# Mutations at the interface between a minibinder and BacA

The target is the bacilysin biosynthesis protein BacA from Micrococcales, or possibly one domain of it: MDPQYLGTISRIHTLGPEGSNLEAAARRWLSDHQVTGRVELHSSVERAVQALEDASQAVMACAAYPALHDLVFSNLGELTIIDTFLMPTHSMVLARTDATEGAVISTCAAHPAPRALVPGAVRWISSSSNSQAAADCAAGLADSCITTQAAADRFGLTTLIDHGPVDMAFTLHAHPSLRTC

The starting design is a 70-residue minibinder: SDAKREVLDEFQEFMREMYELYKKAKEDGDDDDDDEFLESLYEEMTFYFELFLILLVLLELYDDFFPFFS

A model of the two together, with the target as the first chain:
């Protein structure tokens, strides 16, 4: 009975922008479960929760999402984790502009989730997303960044280190009625 | 897998029980209500939430290495 409940999911809301790891996870889940639905992108997972219209819609988050427990506790009775899975992220890279090739890196823009990839002895500058970290680097706010390969390509950045895909635990949140009893 | 489903069921039931306890404590403390007790309860909920997430991750890794059991 549980696979039939999952097949009624009409939309998965999650954090953007387009090309985000959470978008990829949402699309992978729909494909893996052969569910006809669409992905909606928002500026945060909290905003994605606020956009829910009915019990046929879900939210994709991940274990590394800041304060995920607060999101869950604030919505008990309305949302619960109905599925989890591991998926590799897009390739994560350390990148810089061509103009700084050969220079010593002193700062690195990164979202808090992949912060462990920031090189030691380099000053971390927080960014609101992997895509924003690439934009911050391209704008000269930092002389390097941790971002996805796709975002690095979009901003014309040069990859210094390719960390490859990183395994991440993703969580699908939906109305409790979508889990069978 | 059956194991993942069982862990998700245990997680949902545990969180529901903790939520009811938290909600009842919050209702009983209309005024200043012992914020210390509510904070302690919230920390306990957070601890178990993190344990369930770790368990779910371990189950996913186990299934990847030992597909016979998945």
């Amino acid at each position: 009975m549980d696979p039939q409940y999952l097949g009624t999911i009409s939309r998965i809301h999650t954090l953007g922008p387009e090309g985000s790891n959470l978008e990829a996870a949402a699309r992978r889940w729909l494909s893996d479960h052969q569910v006809t639905g669409r992905v909606e992108l928002h500026s945060s997972v909290e905003r994605a929760v606020q956009a829910l219209e009915d019990a046929s819609q879900a939210v994709m988050a991940c274990a590394a999402y800041p304060a995920l427990h607060d999101l869950v506790f604030s919505n008990l009775g309305e949302l619960t984790i109905i599925d989890t899975f591991l998926m590799p992220t897009h390739s994560m890279v350390l990148a810089r502009t061509d103009a700084t090739e050969g220079a010593v890196i002193s700062t690195c823009a990164a979202h808090p989730a992949p912060r462990a990839l920031v090189p030691g002895a380099v000053r971390w500058i927080s960014s609101s997303s992997n895509s924003q970290a690439a934009a911050d680097c391209a704008a000269g706010l930092a002389d390097s960044c941790i971002t996805t390969q796709a975002a690095a390509d979009r901003f014309g950045l040069t990859t210094l280190i390719d960390h490859g895909p990183v395994d991440m635990a993703f969580t699908l949140h939906a109305h409790p009625s979508l889990r069978t009893c | 897998s059956d194991a993942k489903r069982e862990v998700l069921d245990e997680f949902q039931e545990f969180m529901r029980e903790m939520y009811e306890l938290y909600k009842k404590a919050k209702e009983d403390g209309d005024d200043d209500d012992d914020d210390e007790f509510l904070e302690s309860l919230y920390e306990e909920m957070t601890f178990y939430f993190e344990l369930f997430l770790i368990l779910l991750v371990l189950l996913e890794l186990y299934d990847d290495f030992f597909p016979f059991f998945s």

The site combines a target helix (L68 to F73), the loop that follows it and a strand (T80 to L86). On binder helix 1, K4 forms a salt bridge with target D83, D9 pairs with target R179, and F11 rests on target I81. On binder helix 2, Y42, M45, T46 and F49 cover the target helix, while L56, E60 and L61 line the strand.

The structures and outcomes described here all come from computation, with no affinity measured. Each round mutates the working design, the best so far, which is initially the starting design.

## 1. E60L+D64R

With E60L+D64R, predicted binding is improved. Binder L60 keeps the glutamate's contacts with target F85 and L86 and adds T84. Binder D64 only grazes target L86, whereas R64 lies against it and forms a salt bridge with target D167. Better hydrophobic matching and the new charge pair are both plausible causes, though their effects are not separated. Both mutations are carried forward.

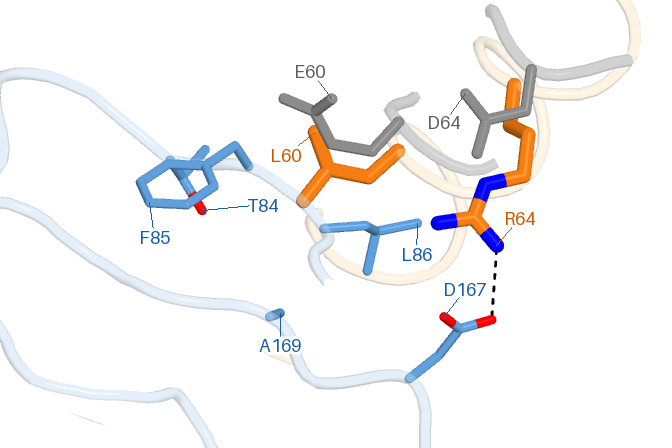
E60L+D64R near target T84, F85, L86 and D167, with old side chains in gray, new ones in orange and target residues in blue. Throughout, dashed lines are the polar contacts of just the one model drawn; the text counts only contacts that most of the models share.

## 2. K4S+L56S

K4S+L56S is predicted to be strongly deleterious. Binder K4 pairs with target D83 and hydrogen-bonds to the backbone of target T84, but the short serine holds no lasting contact. Binder S56 still touches target T84, as the leucine does. Loss of the lysine is therefore the likelier cause, although the smaller side chain at 56 may contribute. Neither mutation is kept.

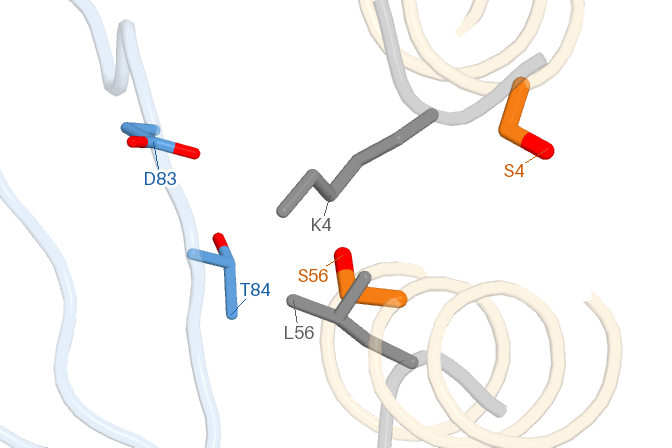
K4S+L56S beside target D83 and T84.

## 3. M45F

M45F is predicted to be beneficial. The binder methionine contacts target F73, while phenylalanine spans target H69, V72 and F73. Nearby, binder M15 shifts from target F73 to V72 and L76. A broad aromatic ring appears to cover this helix face better than a slender chain. M45F joins the working design.

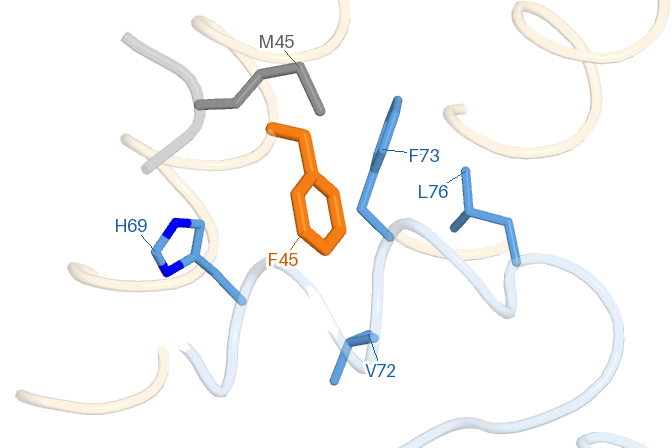
M45F with target H69, V72, F73 and L76.

## 4. D9N+F45L+L61I

Predicted binding is reduced by D9N+F45L+L61I. Binder L45 retains target F73 but loses H69 and V72. Binder N9 touches target R179 without the former salt bridge, and I61 scarcely reaches target L86. Losing the ring would fit round 3 as an explanation, but any of the three mutations could contribute. All are discarded.

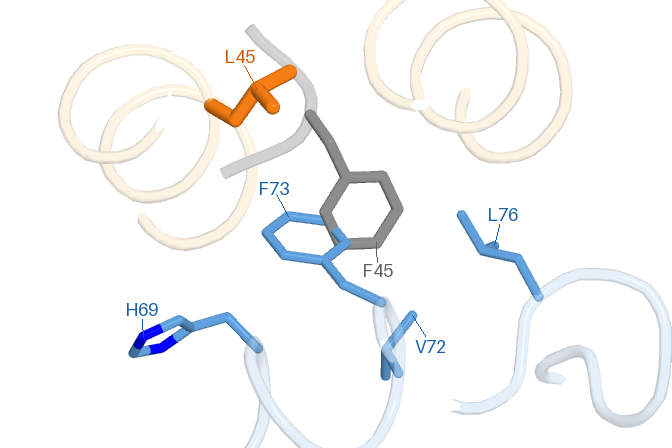
F45L with target H69, V72, F73 and L76.

## 5. R5K+F11W

R5K+F11W leaves predicted binding essentially unchanged. Binder position 5 stays marginal, brushing target M1 instead of R179. Binder W11 trades packing against target I81 for a hydrogen bond to target T80, while binder Q12 loses its hold on that threonine. These changes may offset one another, and the pair is not adopted.

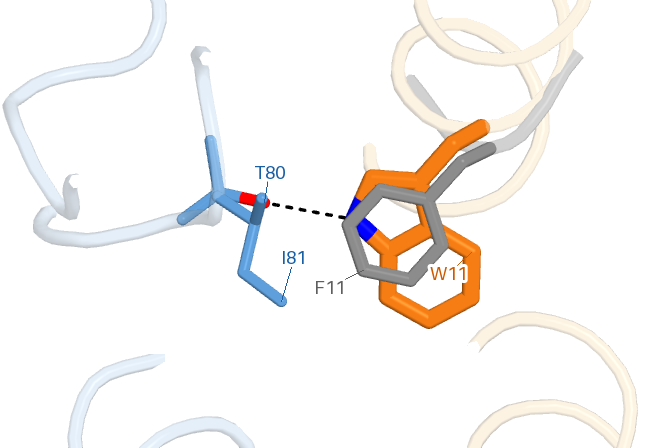
F11W beside target T80 and I81.

## 6. L8M

L8M is predicted to be neutral. Methionine settles against target I81 and I82, which the leucine only skims. However, binder K4 and L56 stop packing against target T84, and binder Q12 against target T80. Contact along the strand seems to be redistributed, and the working design keeps L8.

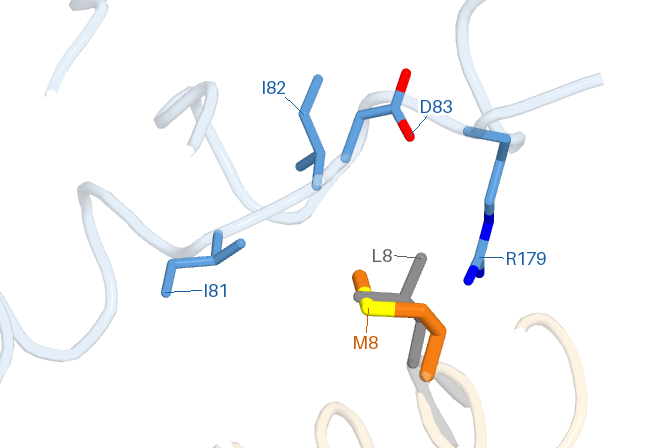
L8M near target I81, I82, D83 and R179.

## 7. Q12E

Predicted binding is about the same with Q12E. Binder Q12 hydrogen-bonds to target T80 and lies against T80 and R179; the glutamate only brushes target P176, R179 and T180. Despite its charge, it forms no salt bridge with the arginine. The glutamine's contacts appear dispensable, but without a gain the mutation is dropped.

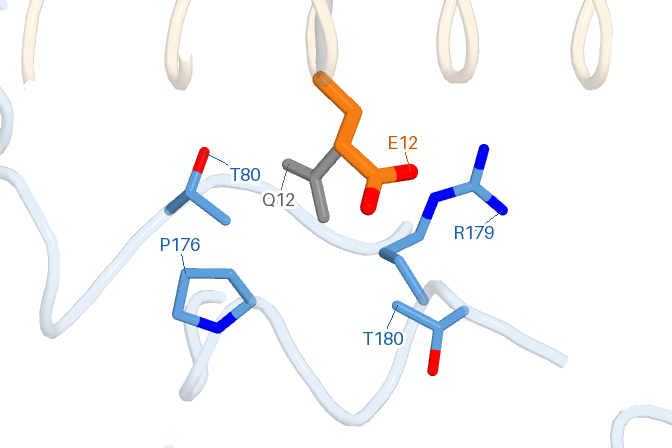
Q12E with target T80, P176, R179 and T180.

## 8. L60I

L60I is predicted to be deleterious. Both isomers contact target T84, F85 and L86, so the local contacts do not explain the result. Farther away, binder Q12 loses its hydrogen bond to target T80, and binder Y22 leaves target L76. Branching closer to the backbone may subtly alter how the helix sits. Leucine is retained.

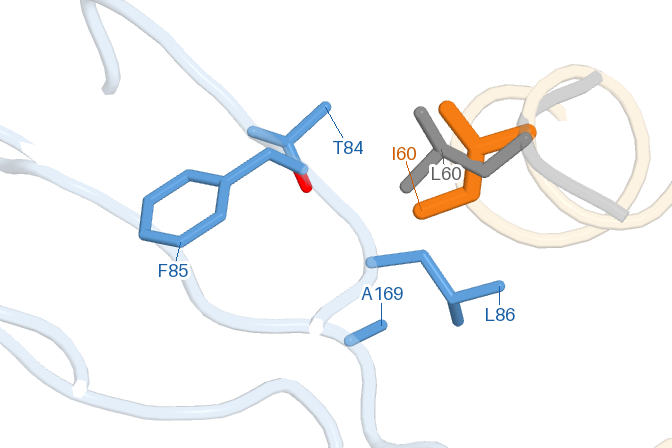
L60I beside target T84, F85, L86 and A169.

## 9. D9Y

D9Y has a neutral predicted effect. The salt bridge to target R179 gives way to a glancing contact, suggesting that this charge pair contributes little, as is common for pairs exposed to water. That makes D9N a less likely cause of the decline in round 4. The working design stays as it is.

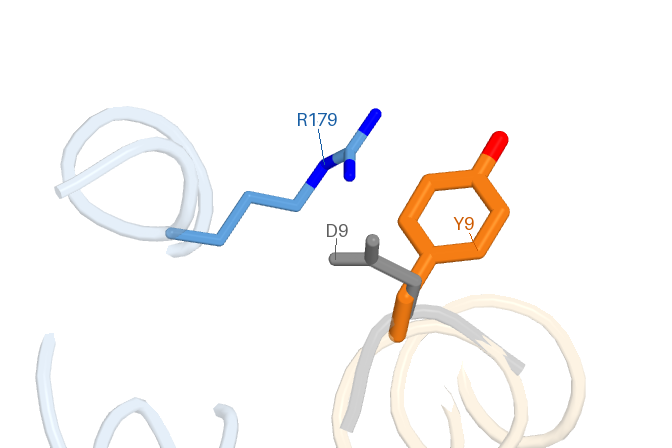
D9Y next to target R179.

## 10. V57E

With V57E, predicted binding is unchanged. The longer glutamate meets target A63 and A169, which valine hardly reaches. Alanine side chains offer no partner for a carboxylate, so the cost of shedding water may cancel the added packing. V57E is not kept.

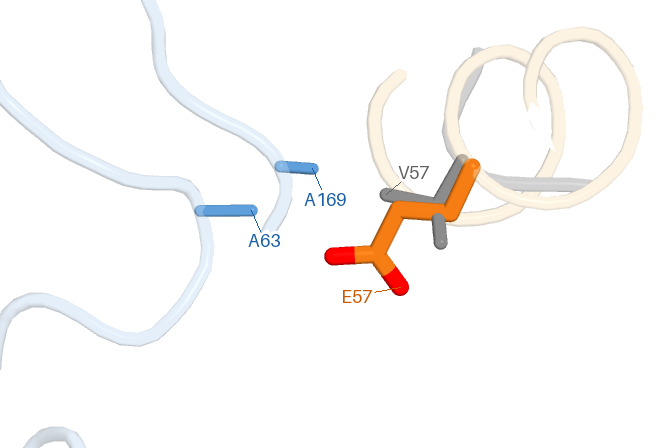
V57E near target A63 and A169.

## 11. F45W+L56Q

The pair F45W+L56Q is predicted to be neutral. Binder W45 keeps target V72 and F73, reaches L76, and replaces packing against H69 with a hydrogen bond to its backbone. Binder Q56 stays against target T84 and adds a hydrogen bond to it. Unless opposing effects cancel, position 45 accepts another aromatic ring and position 56 a polar chain. Neither mutation is carried forward.

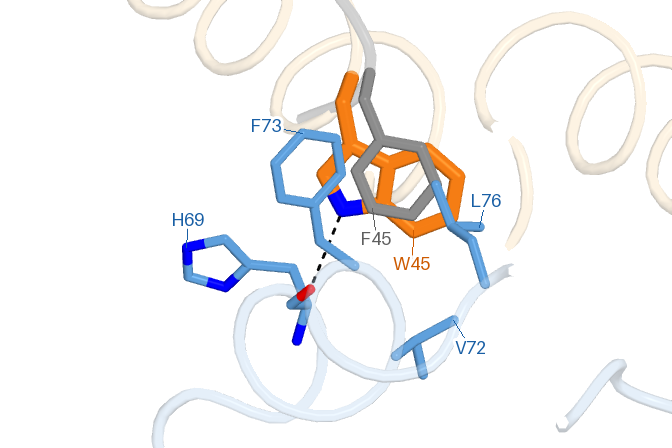
F45W with target H69, V72, F73 and L76.

## 12. F11H+Y19M+L61I

F11H+Y19M+L61I makes no appreciable difference to predicted binding. Binder H11 still rests on target I81 and adds hydrogen bonds to that residue's backbone and to target T80. Binder M19 covers target L76 and G77 as the tyrosine does, while I61 again largely loses target L86. Small gains and losses may balance, and the set is not adopted.

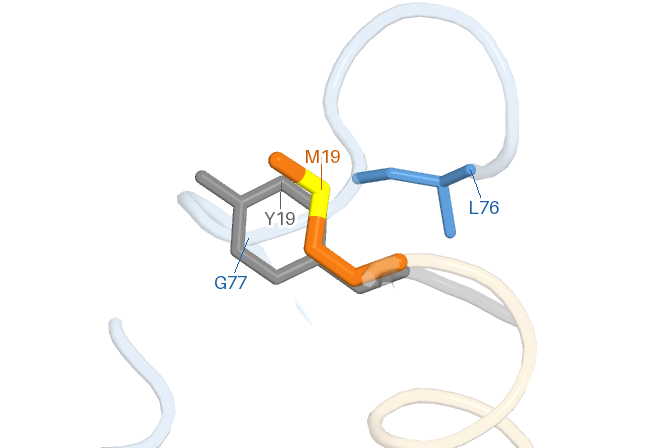
Y19M beside target L76 and G77.

## 13. Q12L+F49H

Q12L+F49H reduces predicted binding. Binder L12 leaves target T80 and R179 for P176. Binder H49 keeps target L68, H69 and V72 and hydrogen-bonds to H69, but loses I81; binder Y42 also loses its contacts with target H69. Because position 12 tolerates lost contacts in round 7, the likelier cause is the smaller, polar ring at 49 in a largely hydrophobic patch. Both mutations are discarded.

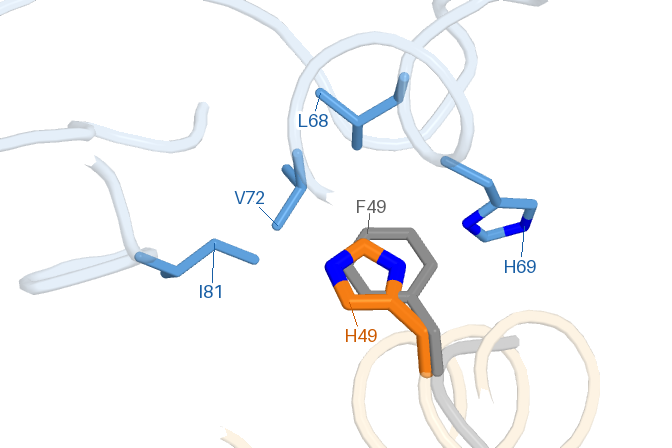
F49H among target L68, H69, V72 and I81.

## 14. R5W

R5W is predicted to be neutral. The binder arginine only grazes target R179, whereas tryptophan lies against target D2, P3 and L6 near the N-terminus, as well as D83. Elsewhere, binder M15 loses target T80 and binder Y22 loses target L76, which may offset the new packing. The working design keeps R5.

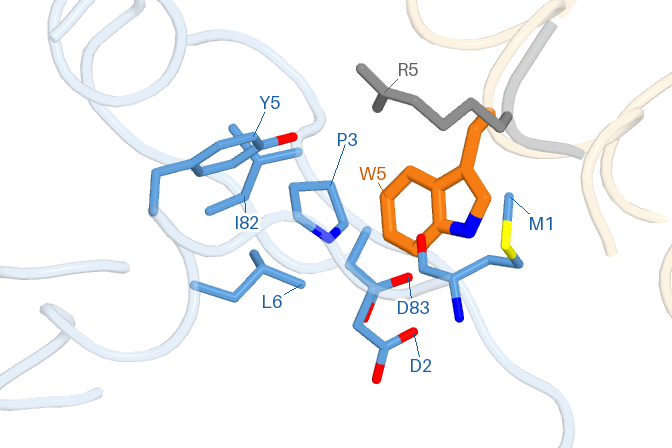
R5W near target D2, P3, L6 and D83.

## 15. R5W+F11Y+M15Q

Predicted binding is improved by R5W+F11Y+M15Q. Binder W5 repeats its contacts from round 14, and Y11 rests on target I81 as phenylalanine does. Binder Q15 gives up target V72 but stays against L76 and T80, adding hydrogen bonds to T80 and to the backbone of target L76 and L79.

An amide suits a loop with available backbone groups. Since R5W alone is neutral, M15Q is a plausible source of the gain, although it is never tested alone and the mutations may cooperate. All three enter the working design.

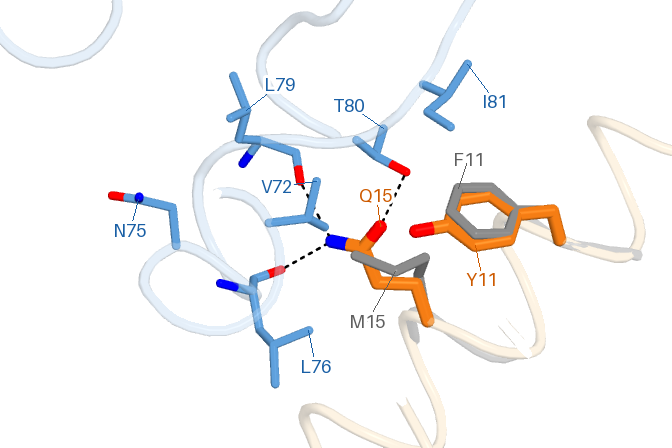
F11Y+M15Q with target V72, L76, L79, T80 and I81.

## Final design

The best design overall carries R5W+F11Y+M15Q+M45F+E60L+D64R. Its predicted binding is greatly improved over the start, and its interface is modelled with confidence.

Its sequence is: SDAKWEVLDEYQEFQREMYELYKKAKEDGDDDDDDEFLESLYEEFTFYFELFLILLVLLLLYDRFFPFFS

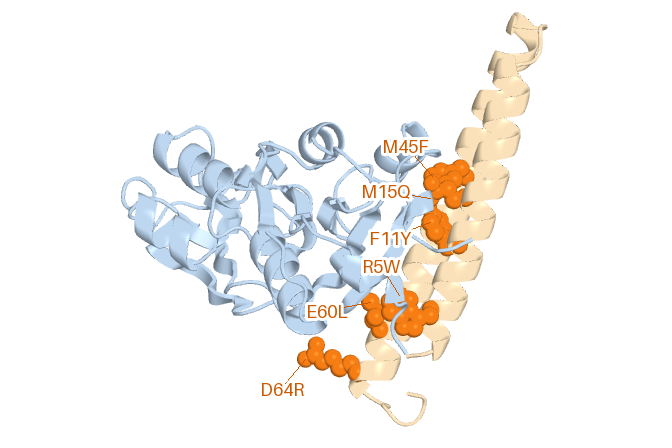
The final complex, with the target in pale blue, the binder in pale orange and side chains that differ from the start as orange spheres.

## What the predictions favor

Against the target helix, the predictions favor aromatic side chains: binder F45 and F49 cover the surface around target H69 and V72, with binder Y42 hydrogen-bonding alongside. Along the target strand, they favor leucine at binder position 60, against target T84 to L86, and positive charges at binder 4 and 64, paired with target D83 and D167. At the target loop, they favor a design with hydrogen-bonding glutamine at binder 15, accompanied by W5 and Y11. Of these preferences, only F45 and L60 are supported by single mutations; the others are inferred from combinations or contacts.

Binder positions 8, 9, 11, 12, 19 and 57 appear more tolerant, and added contacts there do not reliably improve predicted binding. The predictions argue against isoleucine at binder 60 and, most strongly, against serines at 4 and 56 together. With less certainty, they also disfavor leucine at binder 45 and a polar ring at 49.